Student: The target is a cupin domain-containing protein from Aurantimonadaceae.

Target sequence: MKASLSDVLARLLKPSPDSEPADGAEAFAHGSMSLRGCLPKAGHPQTLDQDAIYLVATGHCELMQADDTTALKAGDAVFVRAGAEHRFETTSEDFSAWLVLWGPAGGEAPALPPSVFAAIDA

Starting nanobody sequence: QVQLQESGGGLVEAGGSLRLSCLGSGLIASLRLMGWFRQAPGKEREFVASIFKNGPTTNYADSVKGRFTISRDNAKNTVYLQMSSLKPEDTAVYYCAGLNPLNETVWGQGTQVTVSS

The two are predicted to dock like this:
Amino acid sequence: MKASLSDVLARLLKPSPDSEPADGAEAFAHGSMSLRGCLPKAGHPQTLDQDAIYLVATGHCELMQADDTTALKAGDAVFVRAGAEHRFETTSEDFSAWLVLWGPAGGEAPALPPSVFAAIDA
Amino acid sequence: QVQLQESGGGLVEAGGSLRLSCLGSGLIASLRLMGWFRQAPGKEREFVASIFKNGPTTNYADSVKGRFTISRDNAKNTVYLQMSSLKPEDTAVYYCAGLNPLNETVWGQGTQVTVSS
């Protein structure tokens, strides 16, 4: 499957008859994973039900998460945990991104570190 | 608030050229993404071209690539569509559109383009 930015952006301009988020349109999905094209609103706090990656396609911004600020530009990727409140600030006027969502609602459990102490017993 | 008004439509021979204009009666600089759509009778409105506010980034429908050029002059509050090598299948009402900061689409009223064979 292939998605193009022009097809996604056309859907953002055209009134959507489906319940797509106001900031994006779904390009395709497989299982729990979906790919969306989006133009995030500046200064608008939001949360996602799944773990996600934003892949900046054009422009630049600052991503605010809790106490952290991350500068992003075209070609950058950023992980956002399910349920984490975030917002985009200082967005350039051409700012756009791909958004990949995956996994269970509420996100993946953190991986447990390997046990060093199990090796000691051996 | 931005209002959009298209102009430049008309009757043109196949193979000819036409330049559409979309004038904003407000700050089109507030529109993050602008574009052109077209609608032939009995068909759905389809994407033609788009341009971002500040970047050179443009996108075109495959059916118009190499023939149509979108451009934007924020100082004149205007977006253009230069159409060349026109075909009868380009006949449609052409609409200018823009995405405001709230991700709401602003539409113009449309301008008729008719390409005769």

Tutor: All the structures and binding effects here are computed, and would need experiments to confirm them.

Student: The binder's Phe52 rests on target Leu9, Leu39 and Asp94, and its Lys53 forms a salt bridge with target Glu93. Does Phe52Leu + Lys53Asn strengthen or weaken the modelled complex?

Tutor: It is predicted to strengthen it, so this becomes the working design. Leu52 keeps target Leu39 and Asp94, while Asn53 lies against Glu93 and Asp94 without the salt bridge. The binder's CDR3 loop also gains contact with target Pro21 and Ala22. Smaller side chains may let the binder settle differently, though neither substitution can be credited alone.

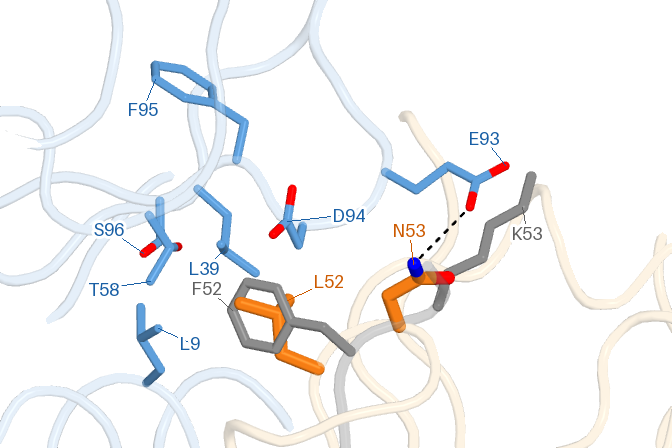
Phe52Leu + Lys53Asn near target Leu39, Glu93 and Asp94, with old side chains gray, new ones orange and target residues blue. The close-ups each come from a single predicted structure, whose polar contacts are dashed; some don't hold up in repeat predictions, and the text doesn't count them.

Student: Binder Asn103 hydrogen-bonds to target Asp23 and the backbone of Ala22 and Leu39, while binder Met34 and Ser50 graze target Leu13. Would Met34Phe + Ser50Val + Asn103Ile be predicted to bind any differently from the working design?

Tutor: Yes, far more weakly, by prediction. Val50 meets target Ala10, and Phe34 adds little. Ile103 still touches target Ala22 and Lys41, but its side chain cannot hydrogen-bond, and binder Arg32 loses its bonds to target Leu39 and Pro40. Those polar losses are a plausible cause.

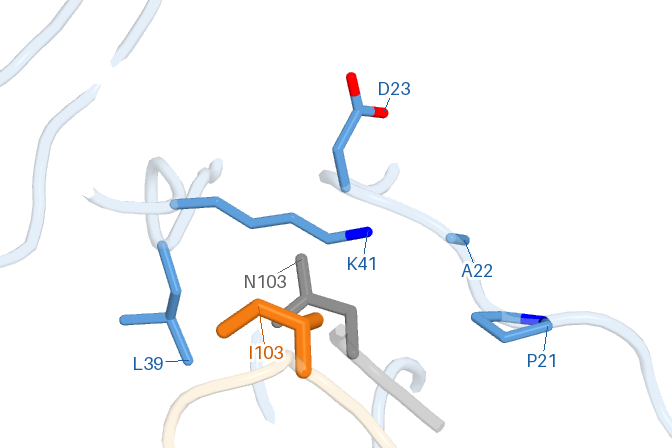
Asn103Ile among target Ala22, Asp23, Leu39 and Lys41.

Student: Binder Leu102 skims target Pro21 and Lys41, and binder Glu104 leans on that proline. Would Leu102Lys + Glu104Tyr be expected to bind less well?

Tutor: No, comparable binding is expected, and the working design stays. The new residues make the same contacts despite very different chemistry, which suggests a tolerant edge of the interface.

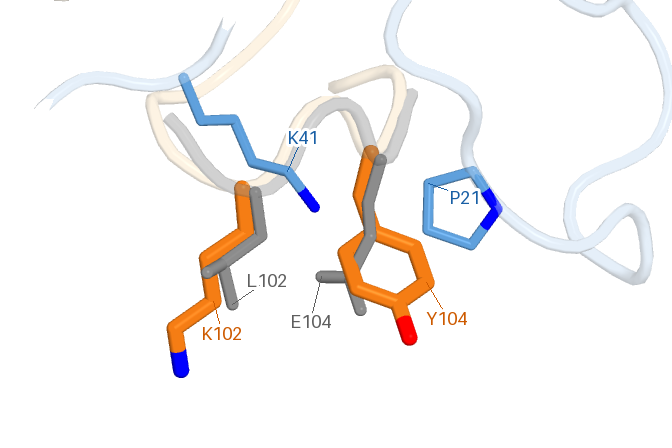
Leu102Lys + Glu104Tyr beside target Pro21 and Lys41.

Student: Binder Gly35 just reaches target Leu13, and binder Leu52 sits against target Leu39 and Asp94. What is the expected affinity change for Gly35Leu + Leu52Ile?

Tutor: A large decrease. No reliable bound arrangement emerges, so there are no contacts to interpret. Added bulk at 35 or altered branching at 52 could spoil the fit.

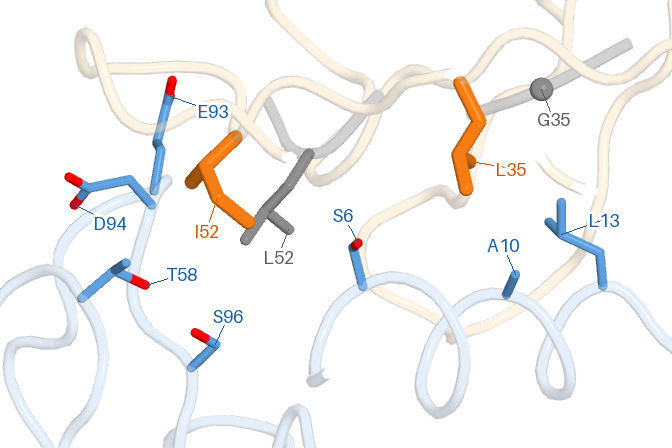
Gly35Leu + Leu52Ile with target Leu13, Thr58 and Asp94.

Student: Does Leu52Lys alone, replacing that contact with target Leu39 and Asp94, strengthen or weaken the predicted complex?

Tutor: It weakens the modelled complex greatly. Lys52 hydrogen-bonds to target Thr58 and Ser96, but binder Asn53 leaves target Glu93 and Asp94, and binder Leu33 leaves target Leu39. The new bonds apparently cannot repay the lost packing.

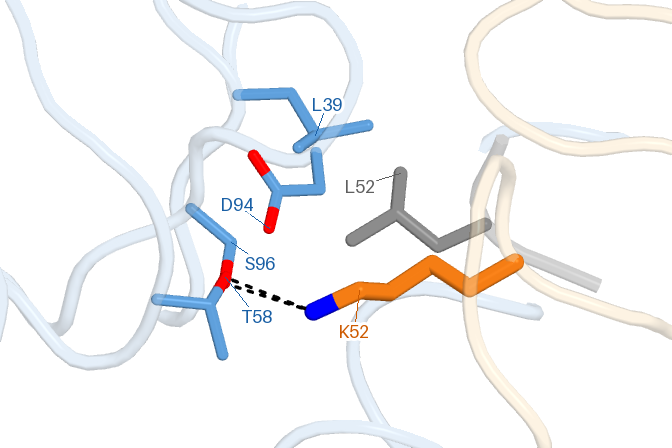
Leu52Lys among target Leu39, Thr58, Asp94 and Ser96.

Student: Binder Thr57 brushes target Ser6 and Thr58, and binder Asn103 bonds to target Ala22, Asp23 and Leu39. Would Thr57Lys + Asn103Ser be expected to bind any differently?

Tutor: Yes, it is predicted to bind more weakly. Lys57 finds no lasting partner, and Ser103 touches target Ala22 and Asp23 without the hydrogen bonds. Serine may be too short to stand in for asparagine.

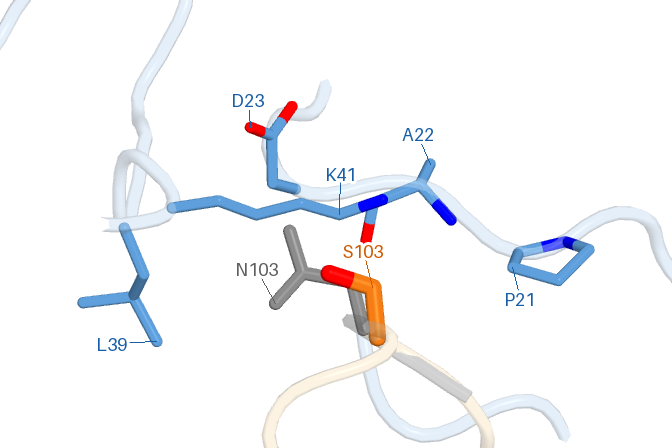
Asn103Ser near target Ala22, Asp23 and Leu39.

Student: Binder Arg32 hydrogen-bonds to the target backbone at Leu39 and Pro40. Binder Gly35 lies by target Leu13, and binder Asn53 on target Glu93 and Asp94. Would Arg32Lys + Gly35Leu + Asn53Thr be expected to bind less well?

Tutor: Yes, much weaker binding is predicted, and the binder cannot be placed with confidence. The earlier mutant containing Gly35Leu behaved likewise, making that substitution a suspect without isolating it.

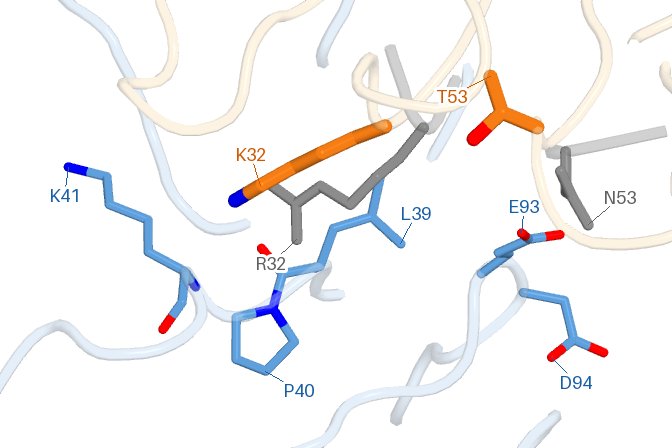
Arg32Lys and Asn53Thr, laid onto the working design's pose, near target Leu39, Pro40, Glu93 and Asp94.

Student: Binder Thr105 hydrogen-bonds to the backbone of target Lys14. What is the expected affinity change for Arg32Gln + Thr105Arg, which also replaces the arginine holding target Leu39 and Pro40?

Tutor: A large decrease. Arg105 bonds to the backbone of target Leu12 and Lys14, but Gln32 makes only glancing contacts. Losing the two backbone bonds from position 32 probably outweighs that gain.

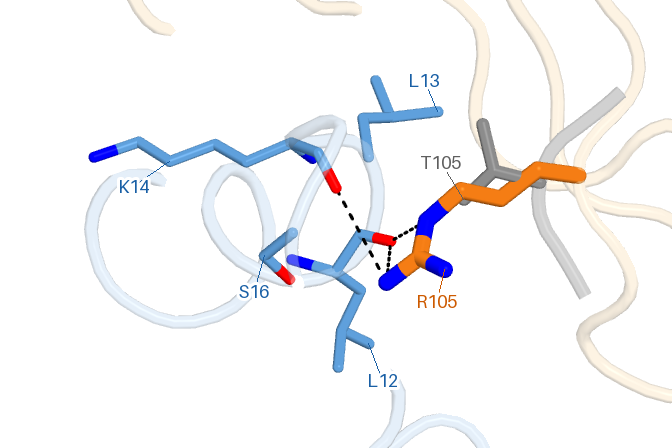
Thr105Arg alongside target Leu12, Leu13 and Lys14.

Student: Binder Leu52 and Asn53 together cover target Leu39, Glu93 and Asp94, while binder Thr105 holds target Lys14. Does Leu52Tyr + Asn53Arg + Thr105Ile strengthen or weaken the modelled complex?

Tutor: It weakens it greatly in the prediction, leaving no trustworthy pose. Two larger neighbours might crowd the CDR2 loop, and isoleucine lacks threonine's hydroxyl, but the causes cannot be separated.

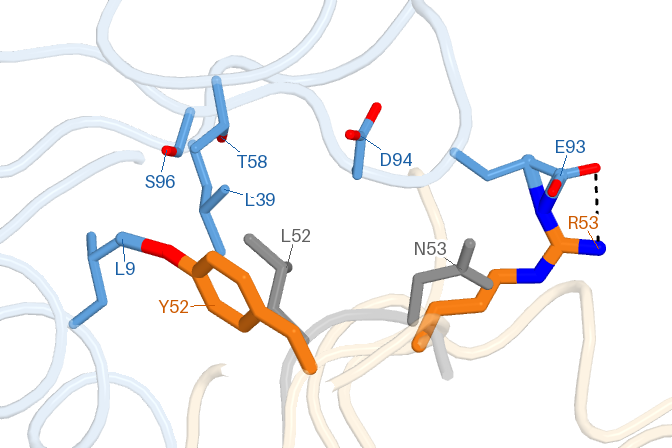
Leu52Tyr and Asn53Arg near target Leu39, Glu93 and Asp94.

Student: Would Leu102Asp + Asn103Gln + Thr105Arg be predicted to bind any differently? It replaces the binder residues that lightly touch target Pro21 and Lys41, bond to Ala22, Asp23 and Leu39, and bond to Lys14, respectively.

Tutor: Yes, weaker binding is computed. Asp102 only skims target Lys41, and Arg105 gains contacts along Leu12 to Lys14. Gln103 keeps the bond to target Leu39 but loses the other two, so the amide's exact reach may matter.

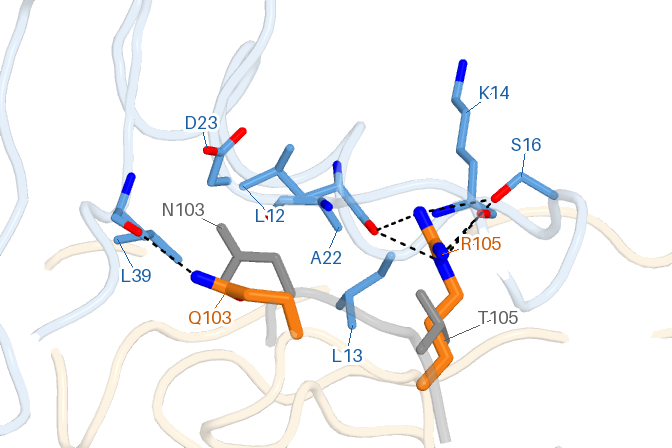
Asn103Gln and Thr105Arg with target Leu12, Lys14, Ala22, Asp23 and Leu39.

Student: Binder Thr57 has only faint contact with target Ser6 and Thr58. Would Thr57Leu be expected to bind less well?

Tutor: No, better binding is expected, and this becomes the working design. Leu57 nestles against target Leu5 and Thr58, and the backbone of the binder's own Thr58 gains a hydrogen bond to target Ser6. The longer, nonpolar side chain probably covers surface that threonine left exposed.

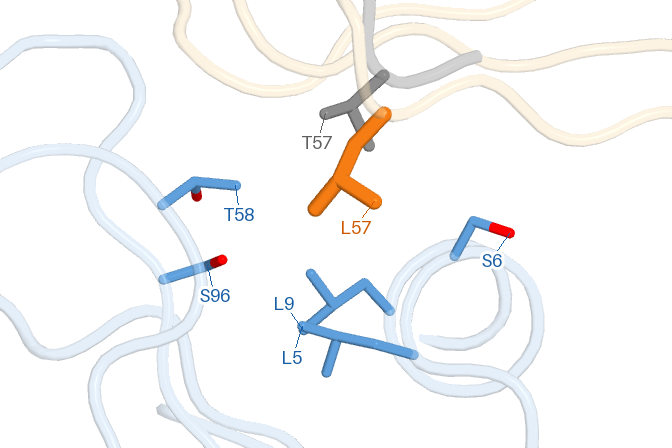
Thr57Leu beside target Leu5, Ser6 and Thr58.

Student: Binder Ala29 and Pro56 have no stable target contact, and binder Thr58 makes that bond to target Ser6. What is the expected affinity change for Ala29Ser + Pro56Ser + Thr58Ile?

Tutor: An increase, and all three are carried forward. The new residues only graze target Glu93, Thr58 and Ser6, respectively, and the backbone bond goes. However, binder Asn54 now hydrogen-bonds to target Asp94, and binder Leu52 moves from target Leu39 to Thr58. Removing proline may let CDR2 readjust, though the contacts give no clear explanation.

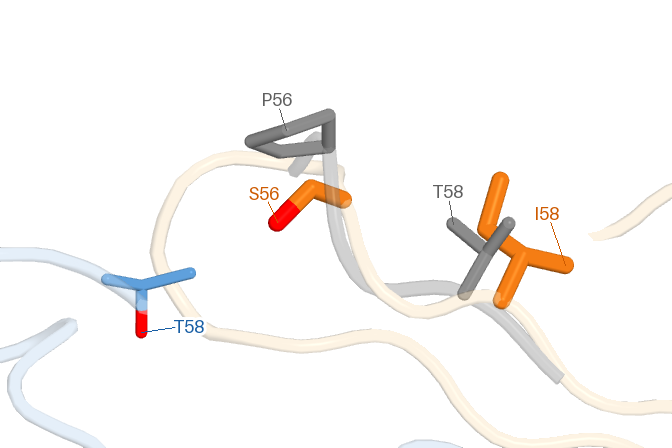
Binder Pro56Ser and Thr58Ile near the target's Thr58.

Student: Binder Arg32 still bonds to the backbone of target Leu39 and Pro40. Does Arg32Lys alone strengthen or weaken the modelled complex?

Tutor: It does neither appreciably, by prediction, so arginine stays. Lys32 lies on target Leu39 and keeps the Pro40 bond. A long, positively charged donor seems sufficient here.

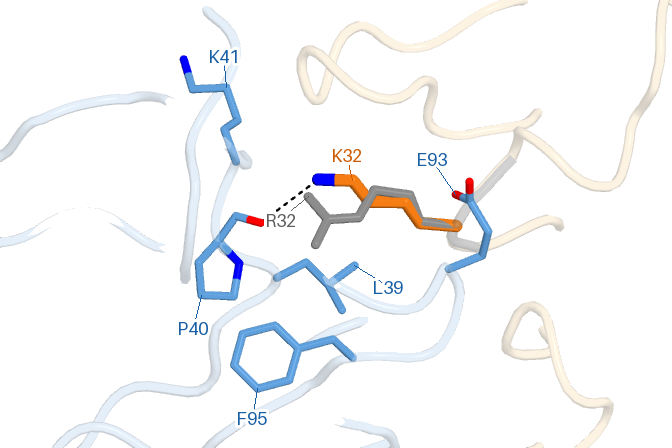
Arg32Lys next to target Leu39 and Pro40.

Student: Binder Gly35 hardly meets target Leu13. Would Gly35Thr be predicted to bind any differently?

Tutor: Yes, more weakly in the model. Thr35 does press against target Leu13, but binder Leu52 shifts from target Thr58 back to Leu39. A side chain here may disturb how the binder sits, even while adding a contact.

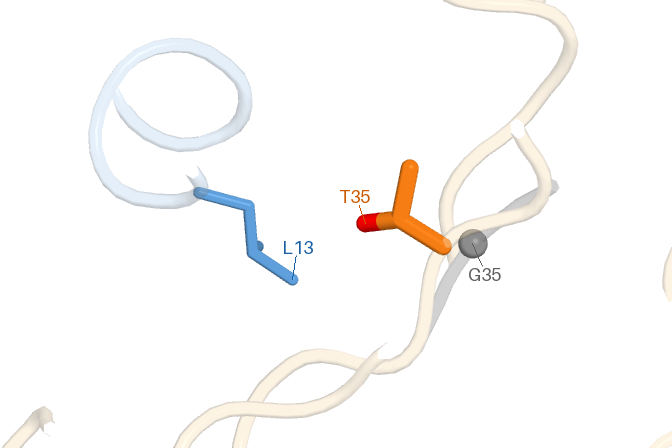
Gly35Thr facing target Leu13.

Student: Binder Arg32 holds target Leu39 and Pro40, binder Leu33 rests on target Leu9 and Leu13, and binder Ser50 skims target Ser6, Ala10 and Leu13. Would Arg32Ser + Leu33Tyr + Ser50Arg be expected to bind less well?

Tutor: Yes, far weaker binding is predicted, with no dependable placement on the target. Serine probably cannot reach the backbone that arginine held, while the two larger residues may crowd a mostly nonpolar patch.

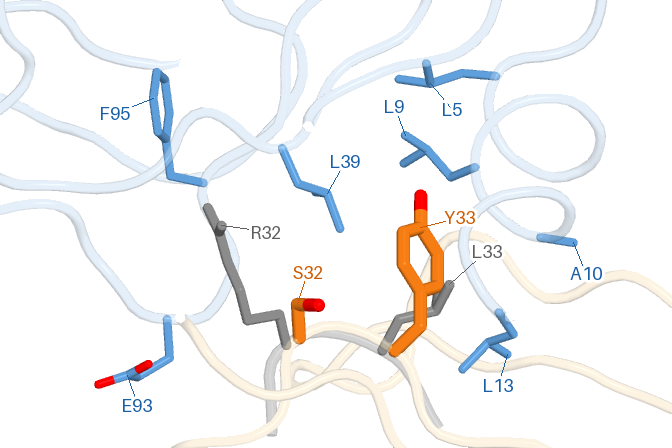
Arg32Ser and Leu33Tyr, laid onto the working design's pose, near target Leu9, Leu13 and Leu39.

Student: Binder Gly35 and Ile58 lightly touch target Leu13 and Ser6, respectively. What is the expected affinity change for Gly35Ala + Ile58Leu?

Tutor: A large decrease. Both contacts stay light, but binder Leu52, Asn53 and Leu57 lose their packing against target Thr58, Asp94 and Ser6, respectively. Either substitution might displace CDR2; their own contacts do not explain so large an effect.

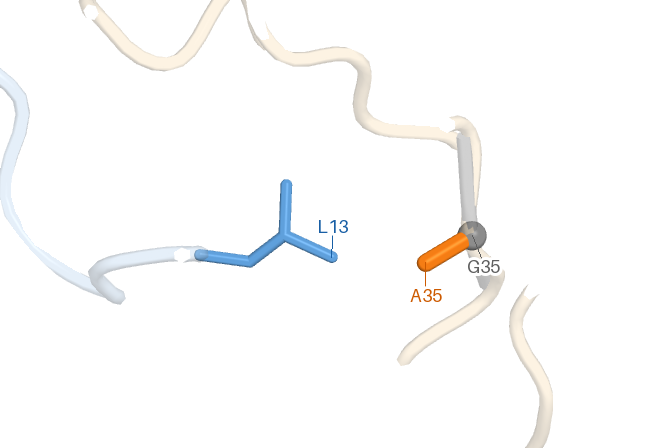
Gly35Ala beside target Leu13.

Student: With binder Gly35 just short of packing against target Leu13, and binder Leu102 brushing target Pro21 and Lys41, does Gly35Phe + Leu102Lys strengthen or weaken the modelled complex?

Tutor: It is predicted to weaken it greatly. Phe35 contacts target Ala10 and Leu13, but binder Leu33 loses that leucine, and binder Thr105 loses its bond to target Lys14. Lys102 only grazes target Lys41 and was tolerated in an earlier mutant, so the ring is the likelier cause, perhaps acting as a wedge.

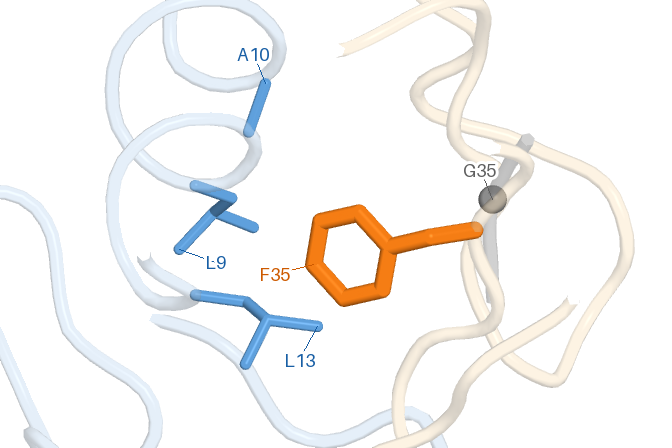
Gly35Phe near target Leu9, Ala10 and Leu13.

Student: Which design comes out best overall?

Tutor: The one carrying Ala29Ser + Phe52Leu + Lys53Asn + Pro56Ser + Thr57Leu + Thr58Ile. It is predicted to bind far better than the start, with a confidently modelled interface.

Final sequence: QVQLQESGGGLVEAGGSLRLSCLGSGLISSLRLMGWFRQAPGKEREFVASILNNGSLINYADSVKGRFTISRDNAKNTVYLQMSSLKPEDTAVYYCAGLNPLNETVWGQGTQVTVSS

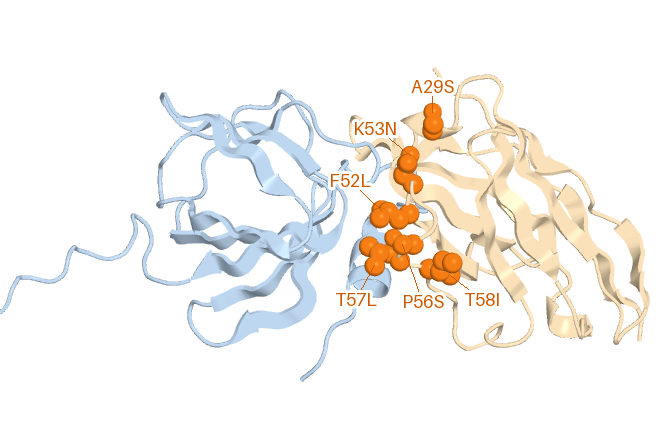
The final complex, target pale blue and binder pale orange, with side chains that differ from the start as orange spheres.

Student: What does this target want from a binder?

Tutor: The predictions favor nonpolar cover for the target's stretch from Leu5 to Pro15, supplied by binder Leu33, Phe37, Phe47, Leu57, Leu99 and Trp107. Of these, Leu57 has its benefit shown by a single substitution.

They also favor hydrogen bonds to the target's loops. That means arginine or lysine at binder position 32 for the backbone around target Pro40, asparagine at 103 for target Ala22, Asp23 and Leu39, and a donor such as threonine at 105 for target Lys14. The evidence at 103 and 105 comes only from combined substitutions. Near target Glu93 and Asp94, the favored binder has leucine at 52 and neutral asparagines at 53 and 54, with no need for the original salt bridge. Binder positions 102 and 104 appear permissive.

The predictions argue against lysine at 52, glutamine or serine at 32, and replacing Asn103 or Gly35. Every mutant with a side chain at 35 fares worse, even where that side chain gains contact with the target.